Fitting a nanobody to a nucleotidyltransferase from Mucilaginibacter

A surface that mixes grease with charge asks two things of a binder: cover the nonpolar side chains, and leave no nearby acid buried without a partner. This site, on a nucleotidyltransferase family protein from Mucilaginibacter, posed that problem with leucines and aromatic rings lying beside aspartates and an accessible strand backbone.

The target sequence: MVCNKAIFQSSEFINLCKLHKVKELYAFGSVARGTDNEASDIDLIVEIDELNPISKGKLLLSLFNKFEAYFNKKVDLLTVDSVQNPVLEEYIGTSKEIVYARD

The starting nanobody: QVQLVESGGGLVQAGGSLRLSCAASGRTFSINLMAWFRQAPGKEREFVAAVRVDGSTNYADSVKGRFTISRDNAKNTVFLQMNSLKPEDTAVYYCAARDFFSHRVHTPFMNYWGQGTQVTVSS

A model of the two together, with the target as the first chain:
């Protein structure tokens, strides 16, 4: 297990989420199951609190780049809306875990 | 809120060429990847090629060197130039797109799909 609770609790990580208006963030895949290793990608699902779709898209892109830098790994950054697709929802399965929530 | 419309399919002789187009309309500013897939009768839909807004591309091994994907970002249009066509390239070709970020290019990781255009390569 490479990604542990501490990497999701650092001040740098929390500040990235706050600056990008993250409401909730989930991990899925090997990180959520605790089976990740040095070669594993970081699989995430995000809800960004922004109603303007252009602004939301800019926040999503910026967050994606910043997360790849923070984790020093390739990141999949999906949105809550995209996982409501039945095919993708089945692919993700039930193994997701909340790793950030705004109070 | 994104619609994809393919064009350019048809019948072509083996060894020939064909150019597919896919136009995206609607809320297209958030699209970061456009791709082509294909589905032959009795087979699963398979990845063909993808292009990102930064111009980086991915190709299935079966089409490398013969197919070229390109994108006109101003028009949100993607093209597939298919050269040296073979009968096994016969399929319905689907345009696909997404508005989230992933390194993955297989079917569950696309959230907009076109209706498809038939490509038939005769021997």
């Amino acid at each position: 297990m490479v990604c542990n609770k501490a990497i999701f609790q650092s001040s740098e990580f929390i500040n990235l989420c706050k600056l990008h208006k993250v409401k909730e963030l989930y991990a899925f895949g090997s990180v959520a199951r605790g089976t990740d290793n040095e070669a594993s990608d970081i699989d995430l699902i995000v809800e960004i609190d922004e109603l303007n779709p252009i602004s939301k898209g800019k926040l999503l892109l910026s967050l994606f780049n910043k997360f790849e830098a923070y984790f020093n790994k390739k990141v999949d950054l999906l949105t809550v809306d995209s996982v409501q697709n039945p095919v993708l929802e089945e692919y993700i399965g039930t193994s997701k875990e909340i790793v950030y929530a705004r109070d | 809120q994104v619609q994809l419309v393919e064009s350019g399919g048809g019948l072509v002789q083996a060894g020939g060429s064909l150019r597919l187009s896919c136009a995206a309309s609607g809320r297209t500013f958030s699209i970061n990847l456009m791709a082509w897939f294909r589905q032959a009768p009795g087979k699963e839909r398979e990845f063909v090629a993808a292009v990102r807004v930064d111009g980086s591309t991915n190709y299935a091994d079966s089409v490398k060197g013969r197919f070229t994907i390109s994108r006109d970002n101003a028009k949100n249009t993607v093209f597939l130039q298919m050269n040296s066509l073979k009968p096994e390239d016969t399929a319905v070709y689907y345009c696909a797109a997404r508005d989230f970020f992933s390194h993955r290019v297989h079917t569950p990781f696309m959230n907009y799909w076109g209706q498809g255009t038939q490509v038939t390569v005769s021997s």

Residues are numbered sequentially along each chain, without an antibody numbering scheme. All structures and effects here were computed, by comparing predicted interfaces, and none was measured.

The starting binder made nearly all its contacts through CDR3, its third binding loop, whose Arg104 formed salt bridges with the target's Asp43 and Asp76. Each trial altered the baseline, meaning the best design up to that point, and was compared with it.

Trial 1 changed Phe109 to Glu in CDR3, which was predicted to be harmful. The ring had rested against the target's Leu88 and Tyr91, and without it the model could not place the binder reliably. A carboxylate is costly to strip of water, so it probably suited this greasy patch poorly.

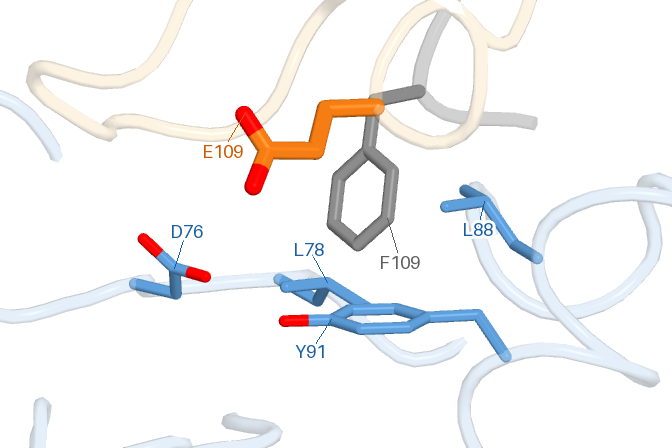
Phe109 to Glu near the target's Leu88 and Tyr91, with the old side chain gray, the new one orange and target residues blue. In every panel, a dashed line is a polar contact in that particular model; the text follows the consensus of the predictions, so the two can differ.

Trial 2, Ser102 to Thr in CDR3, was predicted to destabilize the complex. Serine had hydrogen-bonded to the target's Asp76, whereas the variant had no dependable binding position. Threonine keeps the hydroxyl, so its extra methyl may have crowded the spot or turned that hydroxyl away.

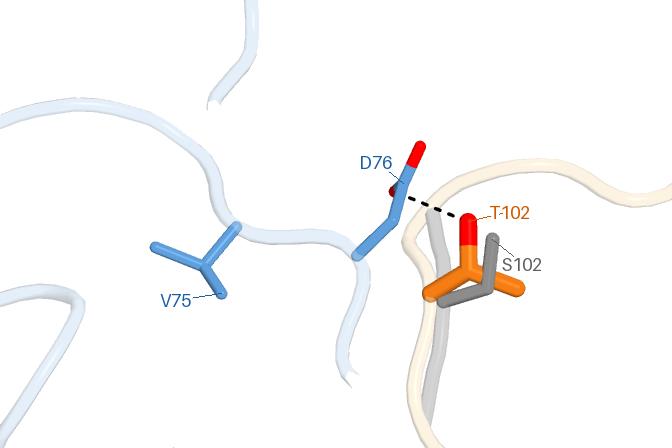
Ser102 to Thr beside the target's Val75 and Asp76.

With Phe101 to Tyr in CDR3, trial 3 was predicted to bind more tightly. Both rings lay against the target's helical Leu60, Leu61 and Phe64, while the backbone hydrogen-bonded to that of Leu77. The binder's Arg104 also gained packing against the target's Asp76, but the added hydroxyl had no evident partner, leaving the benefit partly unexplained. This became the baseline.

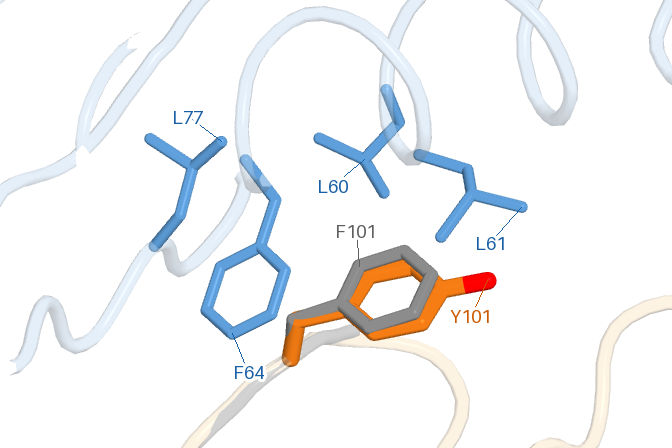
Phe101 to Tyr among the target's Leu60, Leu61, Phe64 and Leu77.

Trial 4 combined Phe29 to Leu in CDR1 with Ser102 to Asn, and was predicted to be very harmful. Phe29 had covered the target's Pro53 and Ile54, and Ser102 had bonded to Asp76; the variant's placement was uncertain. Either the lost ring or the bulkier amide could have been responsible.

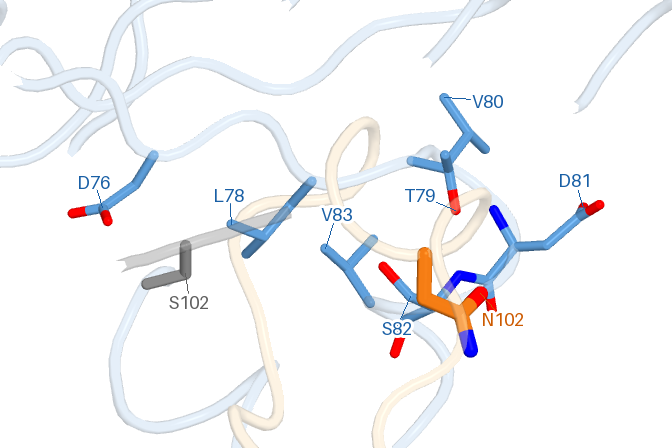
Ser102 to Asn, laid onto the earlier design's pose, near the target's Asp76 and Leu78.

In trial 5, Phe109 to Gly was predicted to destabilize the complex severely. In this baseline the ring touched the target's Asp76, Leu78 and Tyr91, and removing it left no convincing arrangement. Alongside the glutamate result, this suggested that the position needed nonpolar bulk.

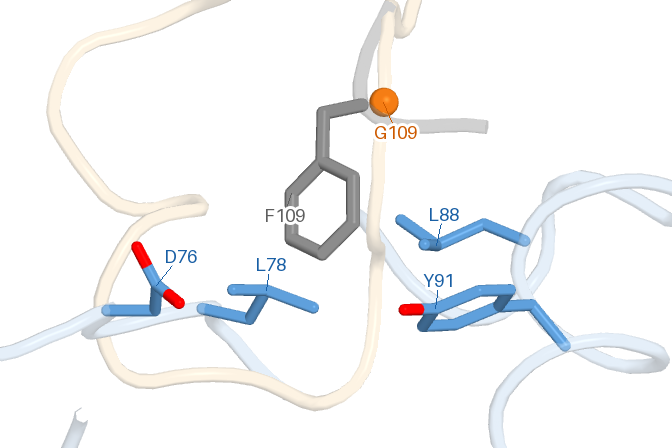
Phe109 to Gly, laid onto the earlier design's pose, with the target's Asp76, Leu78, Leu88 and Tyr91.

Trial 6 made two CDR3 changes, Tyr101 to Val and Pro108 to Gly, and much weaker binding was predicted. Tyr101 had covered the target's Leu60, Leu61 and Phe64, and Pro108 had leaned on Tyr91. The model no longer docked the binder with confidence, perhaps through lost surface, a floppier loop or both.

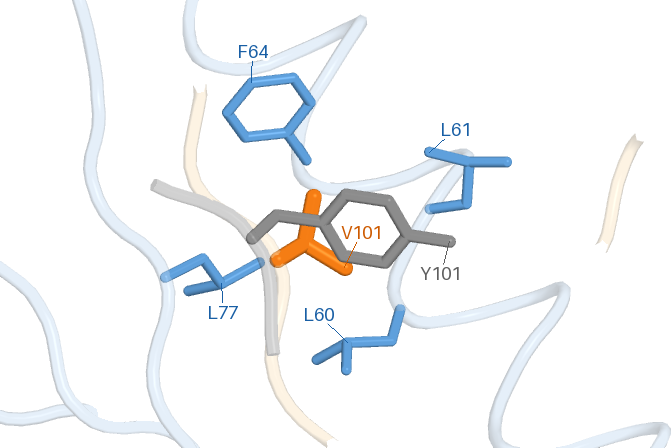
Tyr101 to Val facing the target's Leu60, Leu61, Phe64 and Leu77.

Trial 7 changed Val53 to Trp in CDR2 and was predicted to stabilize the complex. Valine had made no consistent contact, while tryptophan just grazed the target's Leu61. The larger side chain may have extended the nonpolar cover, although so light a touch was a thin explanation. Trp53 joined the baseline.

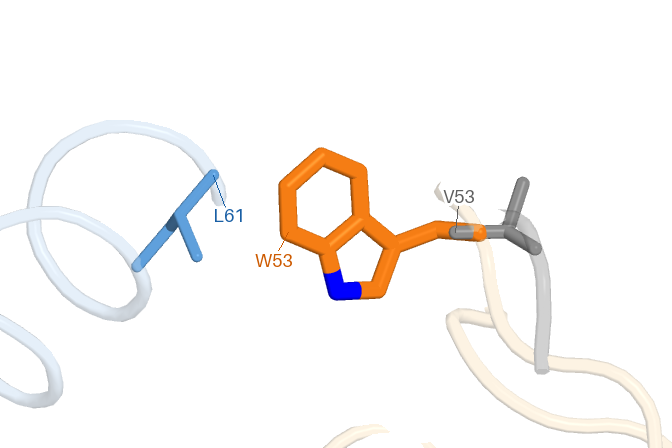
Val53 to Trp near the target's Leu61.

Asp54 to Gly in CDR2, trial 8, was predicted to be harmful. Neither residue held any contact with the target, so the interface offered no explanation. Glycine may have loosened the loop.

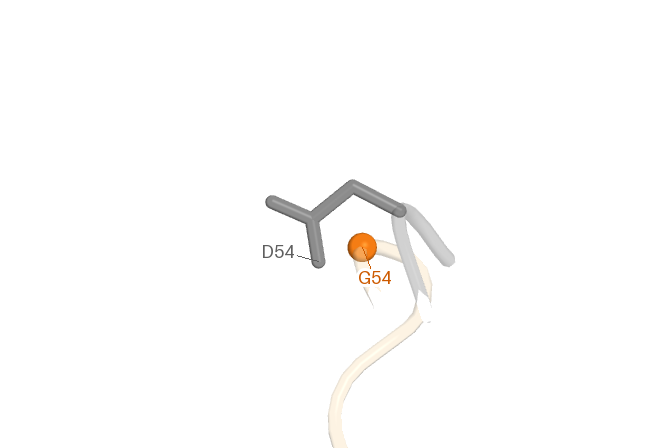
Asp54 to Gly, with no target residue close enough to draw.

Trial 9 paired Asp54 to Gly with Phe109 to Tyr, and was predicted to bind far more weakly. The binder's position 54 stayed clear of the target, and tyrosine met the target's Leu78 and Tyr91 just as phenylalanine had. The drop exceeded that for Gly54 alone, hinting that tyrosine added a cost in this setting, though the contacts showed none.

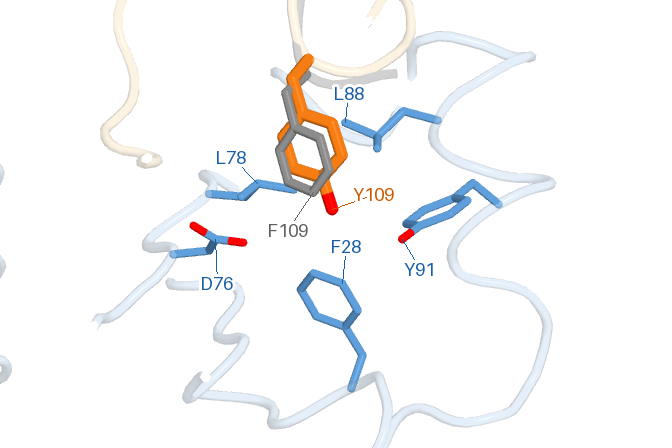
Phe109 to Tyr with the target's Asp76, Leu78, Leu88 and Tyr91.

For trial 10, Phe100 to Glu and Pro108 to Tyr, both in CDR3, the prediction was strong destabilization. Phe100 had sat against the target's Leu78 and Ser82, and Pro108 against Leu88. No trustworthy complex emerged. A charge beside leucine and a large ring in place of proline were both plausible causes.

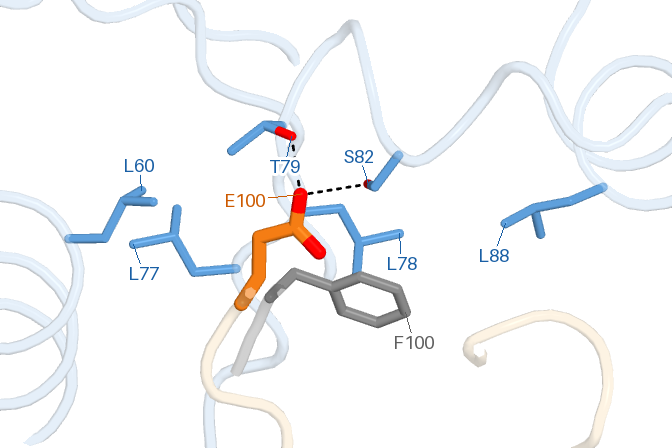
Phe100 to Glu near the target's Leu78, Ser82 and Leu88.

Trial 11, Tyr101 to Leu, was predicted to be very harmful. Leucine still reached the target's Leu60, Leu61 and Phe64 and kept the backbone bond to Leu77. Elsewhere, the binder's His103 lost its backbone hydrogen bond to Asp76, and Phe109 lost touch with Leu78. Greasiness alone seemed insufficient here, perhaps because a flat ring filled the space better.

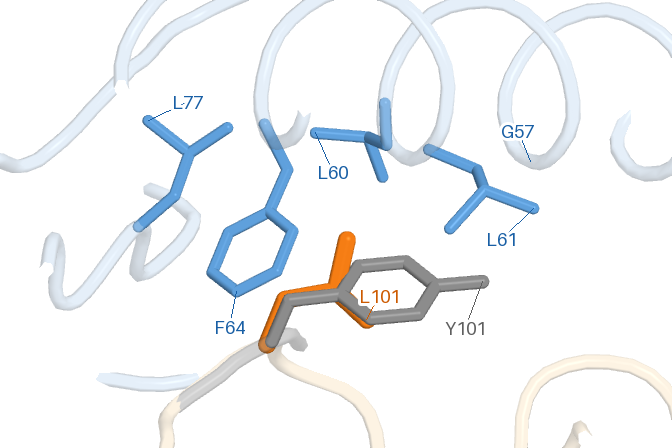
Tyr101 to Leu against the target's Leu60, Leu61, Phe64 and Leu77.

In trial 12, Tyr101 to Asp was predicted to weaken binding greatly. Where the ring had covered the target's Leu60, Leu61 and Phe64, the short acid gave no credible fit. It probably combined lost packing with the expense of burying a charge.

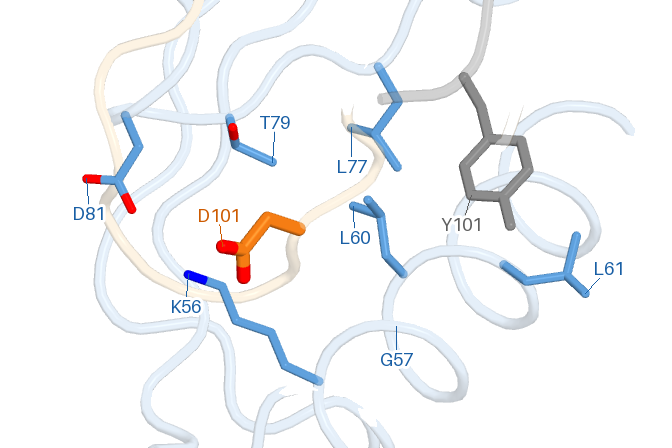
Tyr101 to Asp, laid onto the earlier design's pose, near the target's Leu60, Leu61 and Leu77.

Trial 13 changed Pro108 to Glu and was predicted to be harmless, with no real gain, so proline stayed. Contact moved from the target's Leu88 to Tyr91, possibly with the carboxylate still in water. The binder's His103 again lost its bond to Asp76, and Phe109 its contact with Leu78, so those losses alone probably did not explain trial 11.

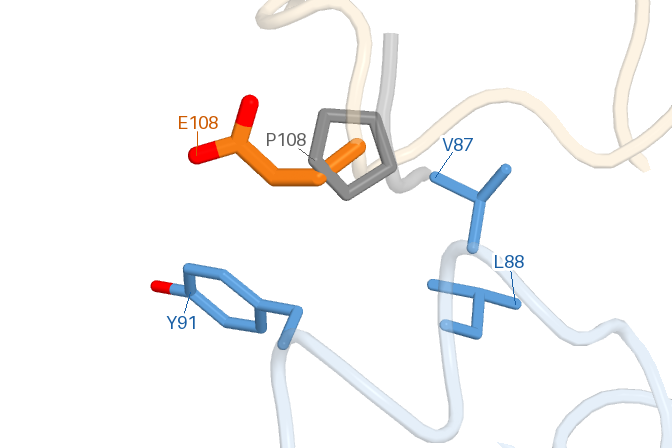
Pro108 to Glu beside the target's Val87, Leu88 and Tyr91.

Trial 14 combined Asn32 to Pro in CDR1 with Phe109 to Tyr, and the pair was predicted to be helpful. Position 32 made no steady contact either way, while Tyr109 added the target's Leu88 to Leu78 and Tyr91. In CDR1, Arg27 gained the target's Pro53, and Phe29 traded that residue for Gly57 and Lys58. Proline may have reshaped the loop, but neither change could be credited alone, especially given trial 9. Both entered the baseline.

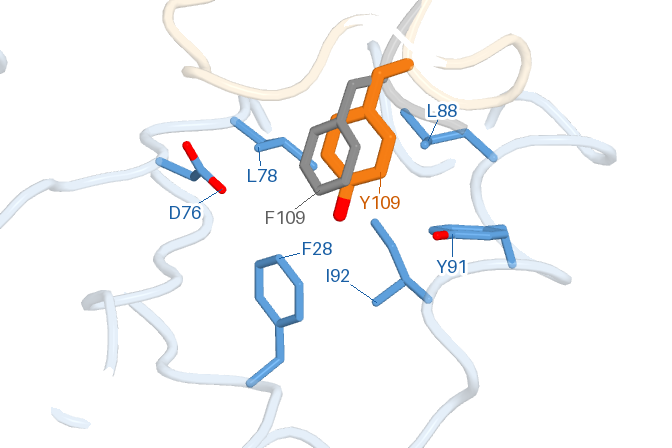
Phe109 to Tyr among the target's Leu78, Leu88, Tyr91 and Ile92.

Trp53 to Ile, together with Arg98 to Gln in CDR3, was predicted to tighten binding in trial 15. Tryptophan had by then settled against the target's Leu61 and Phe64; isoleucine kept only Leu61. Neither residue at 98 held a contact, so the contacts did not account for the gain. Both changes were carried forward.

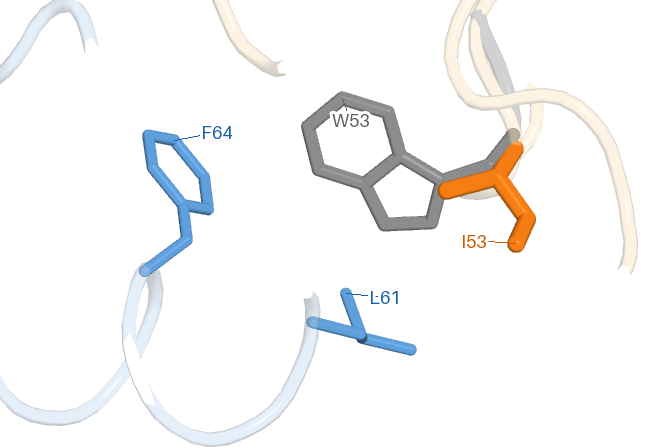
Trp53 to Ile near the target's Leu61 and Phe64.

Trial 16, Phe100 to Leu with Ser102 to Arg, was predicted to destabilize the complex badly. Phe100 had spanned the target's Leu78, Ser82 and Leu88, and Ser102 had bonded to Asp76; the variant could not be placed with assurance. Arginine might seem a natural partner for that acid, but it may have lacked room, or the lost ring may have been to blame.

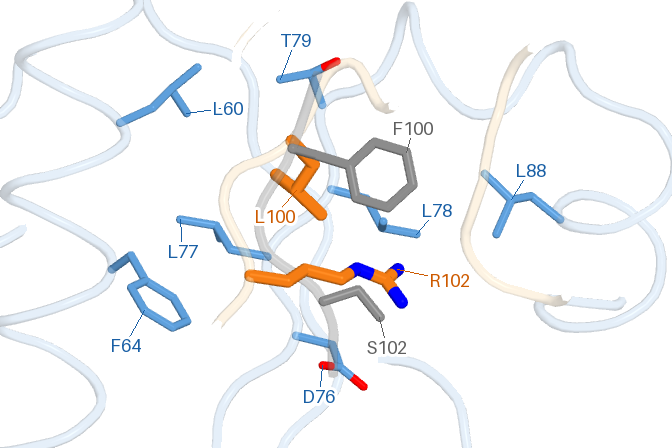
Phe100 to Leu and Ser102 to Arg near the target's Asp76, Leu78 and Leu88.

Trial 17 changed Tyr101 to Trp and Ser102 to Asp, and was predicted to bind far more weakly. The old pair had engaged the target's Leu60, Leu61, Phe64, Leu77 and Asp76, while the new pair left the binding position unresolved. Tryptophan may have been too large, and aspartate could have repelled Asp76.

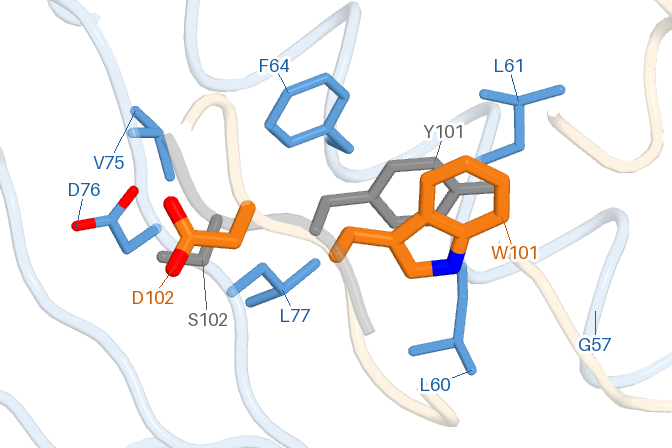
Tyr101 to Trp and Ser102 to Asp near the target's Leu60, Leu61, Phe64 and Asp76.

The best design came from trial 15. It carried Pro32, Ile53, Gln98, Tyr101 and Tyr109, had a confidently modelled interface, and was predicted to bind far more tightly than the start.

Its sequence: QVQLVESGGGLVQAGGSLRLSCAASGRTFSIPLMAWFRQAPGKEREFVAAVRIDGSTNYADSVKGRFTISRDNAKNTVFLQMNSLKPEDTAVYYCAAQDFYSHRVHTPYMNYWGQGTQVTVSS

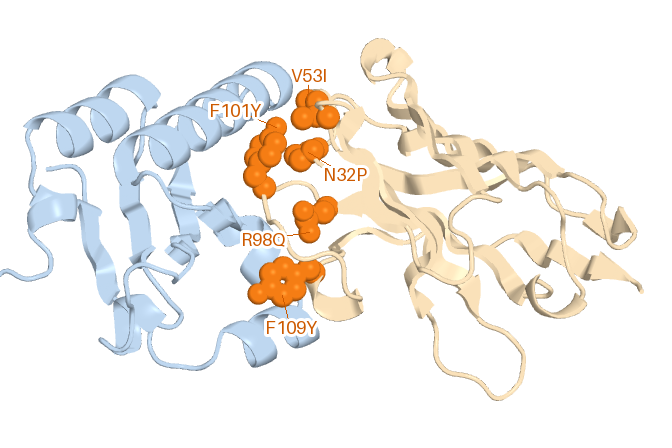
The final complex, with the target pale blue, the binder pale orange and side chains that differ from the start as orange spheres.

For this target, the predictions favored aromatic rings flanking a precise polar contact in CDR3. Binder position 101 did best with tyrosine against the target's Leu60, Leu61 and Phe64, its backbone paired with Leu77. Position 109 called for a ring against the target's Leu88 and Tyr91, with tyrosine's merit depending on accompanying changes. Between them, the small Ser102 suited the target's Asp76, and every design that replaced it fared worse. The binder's His103 and Arg104 also engaged that acid but were never varied.

At the edges, the predictions favored a nonpolar side chain larger than valine at binder position 53, reaching the target's Leu61. Phe29 and Phe100 looked worth keeping, though they were only replaced alongside other changes. They argued against acids at 101 and 109, leucine at 101, extra bulk at 102, and glycine at 54 or 109, while position 108 tolerated glutamate.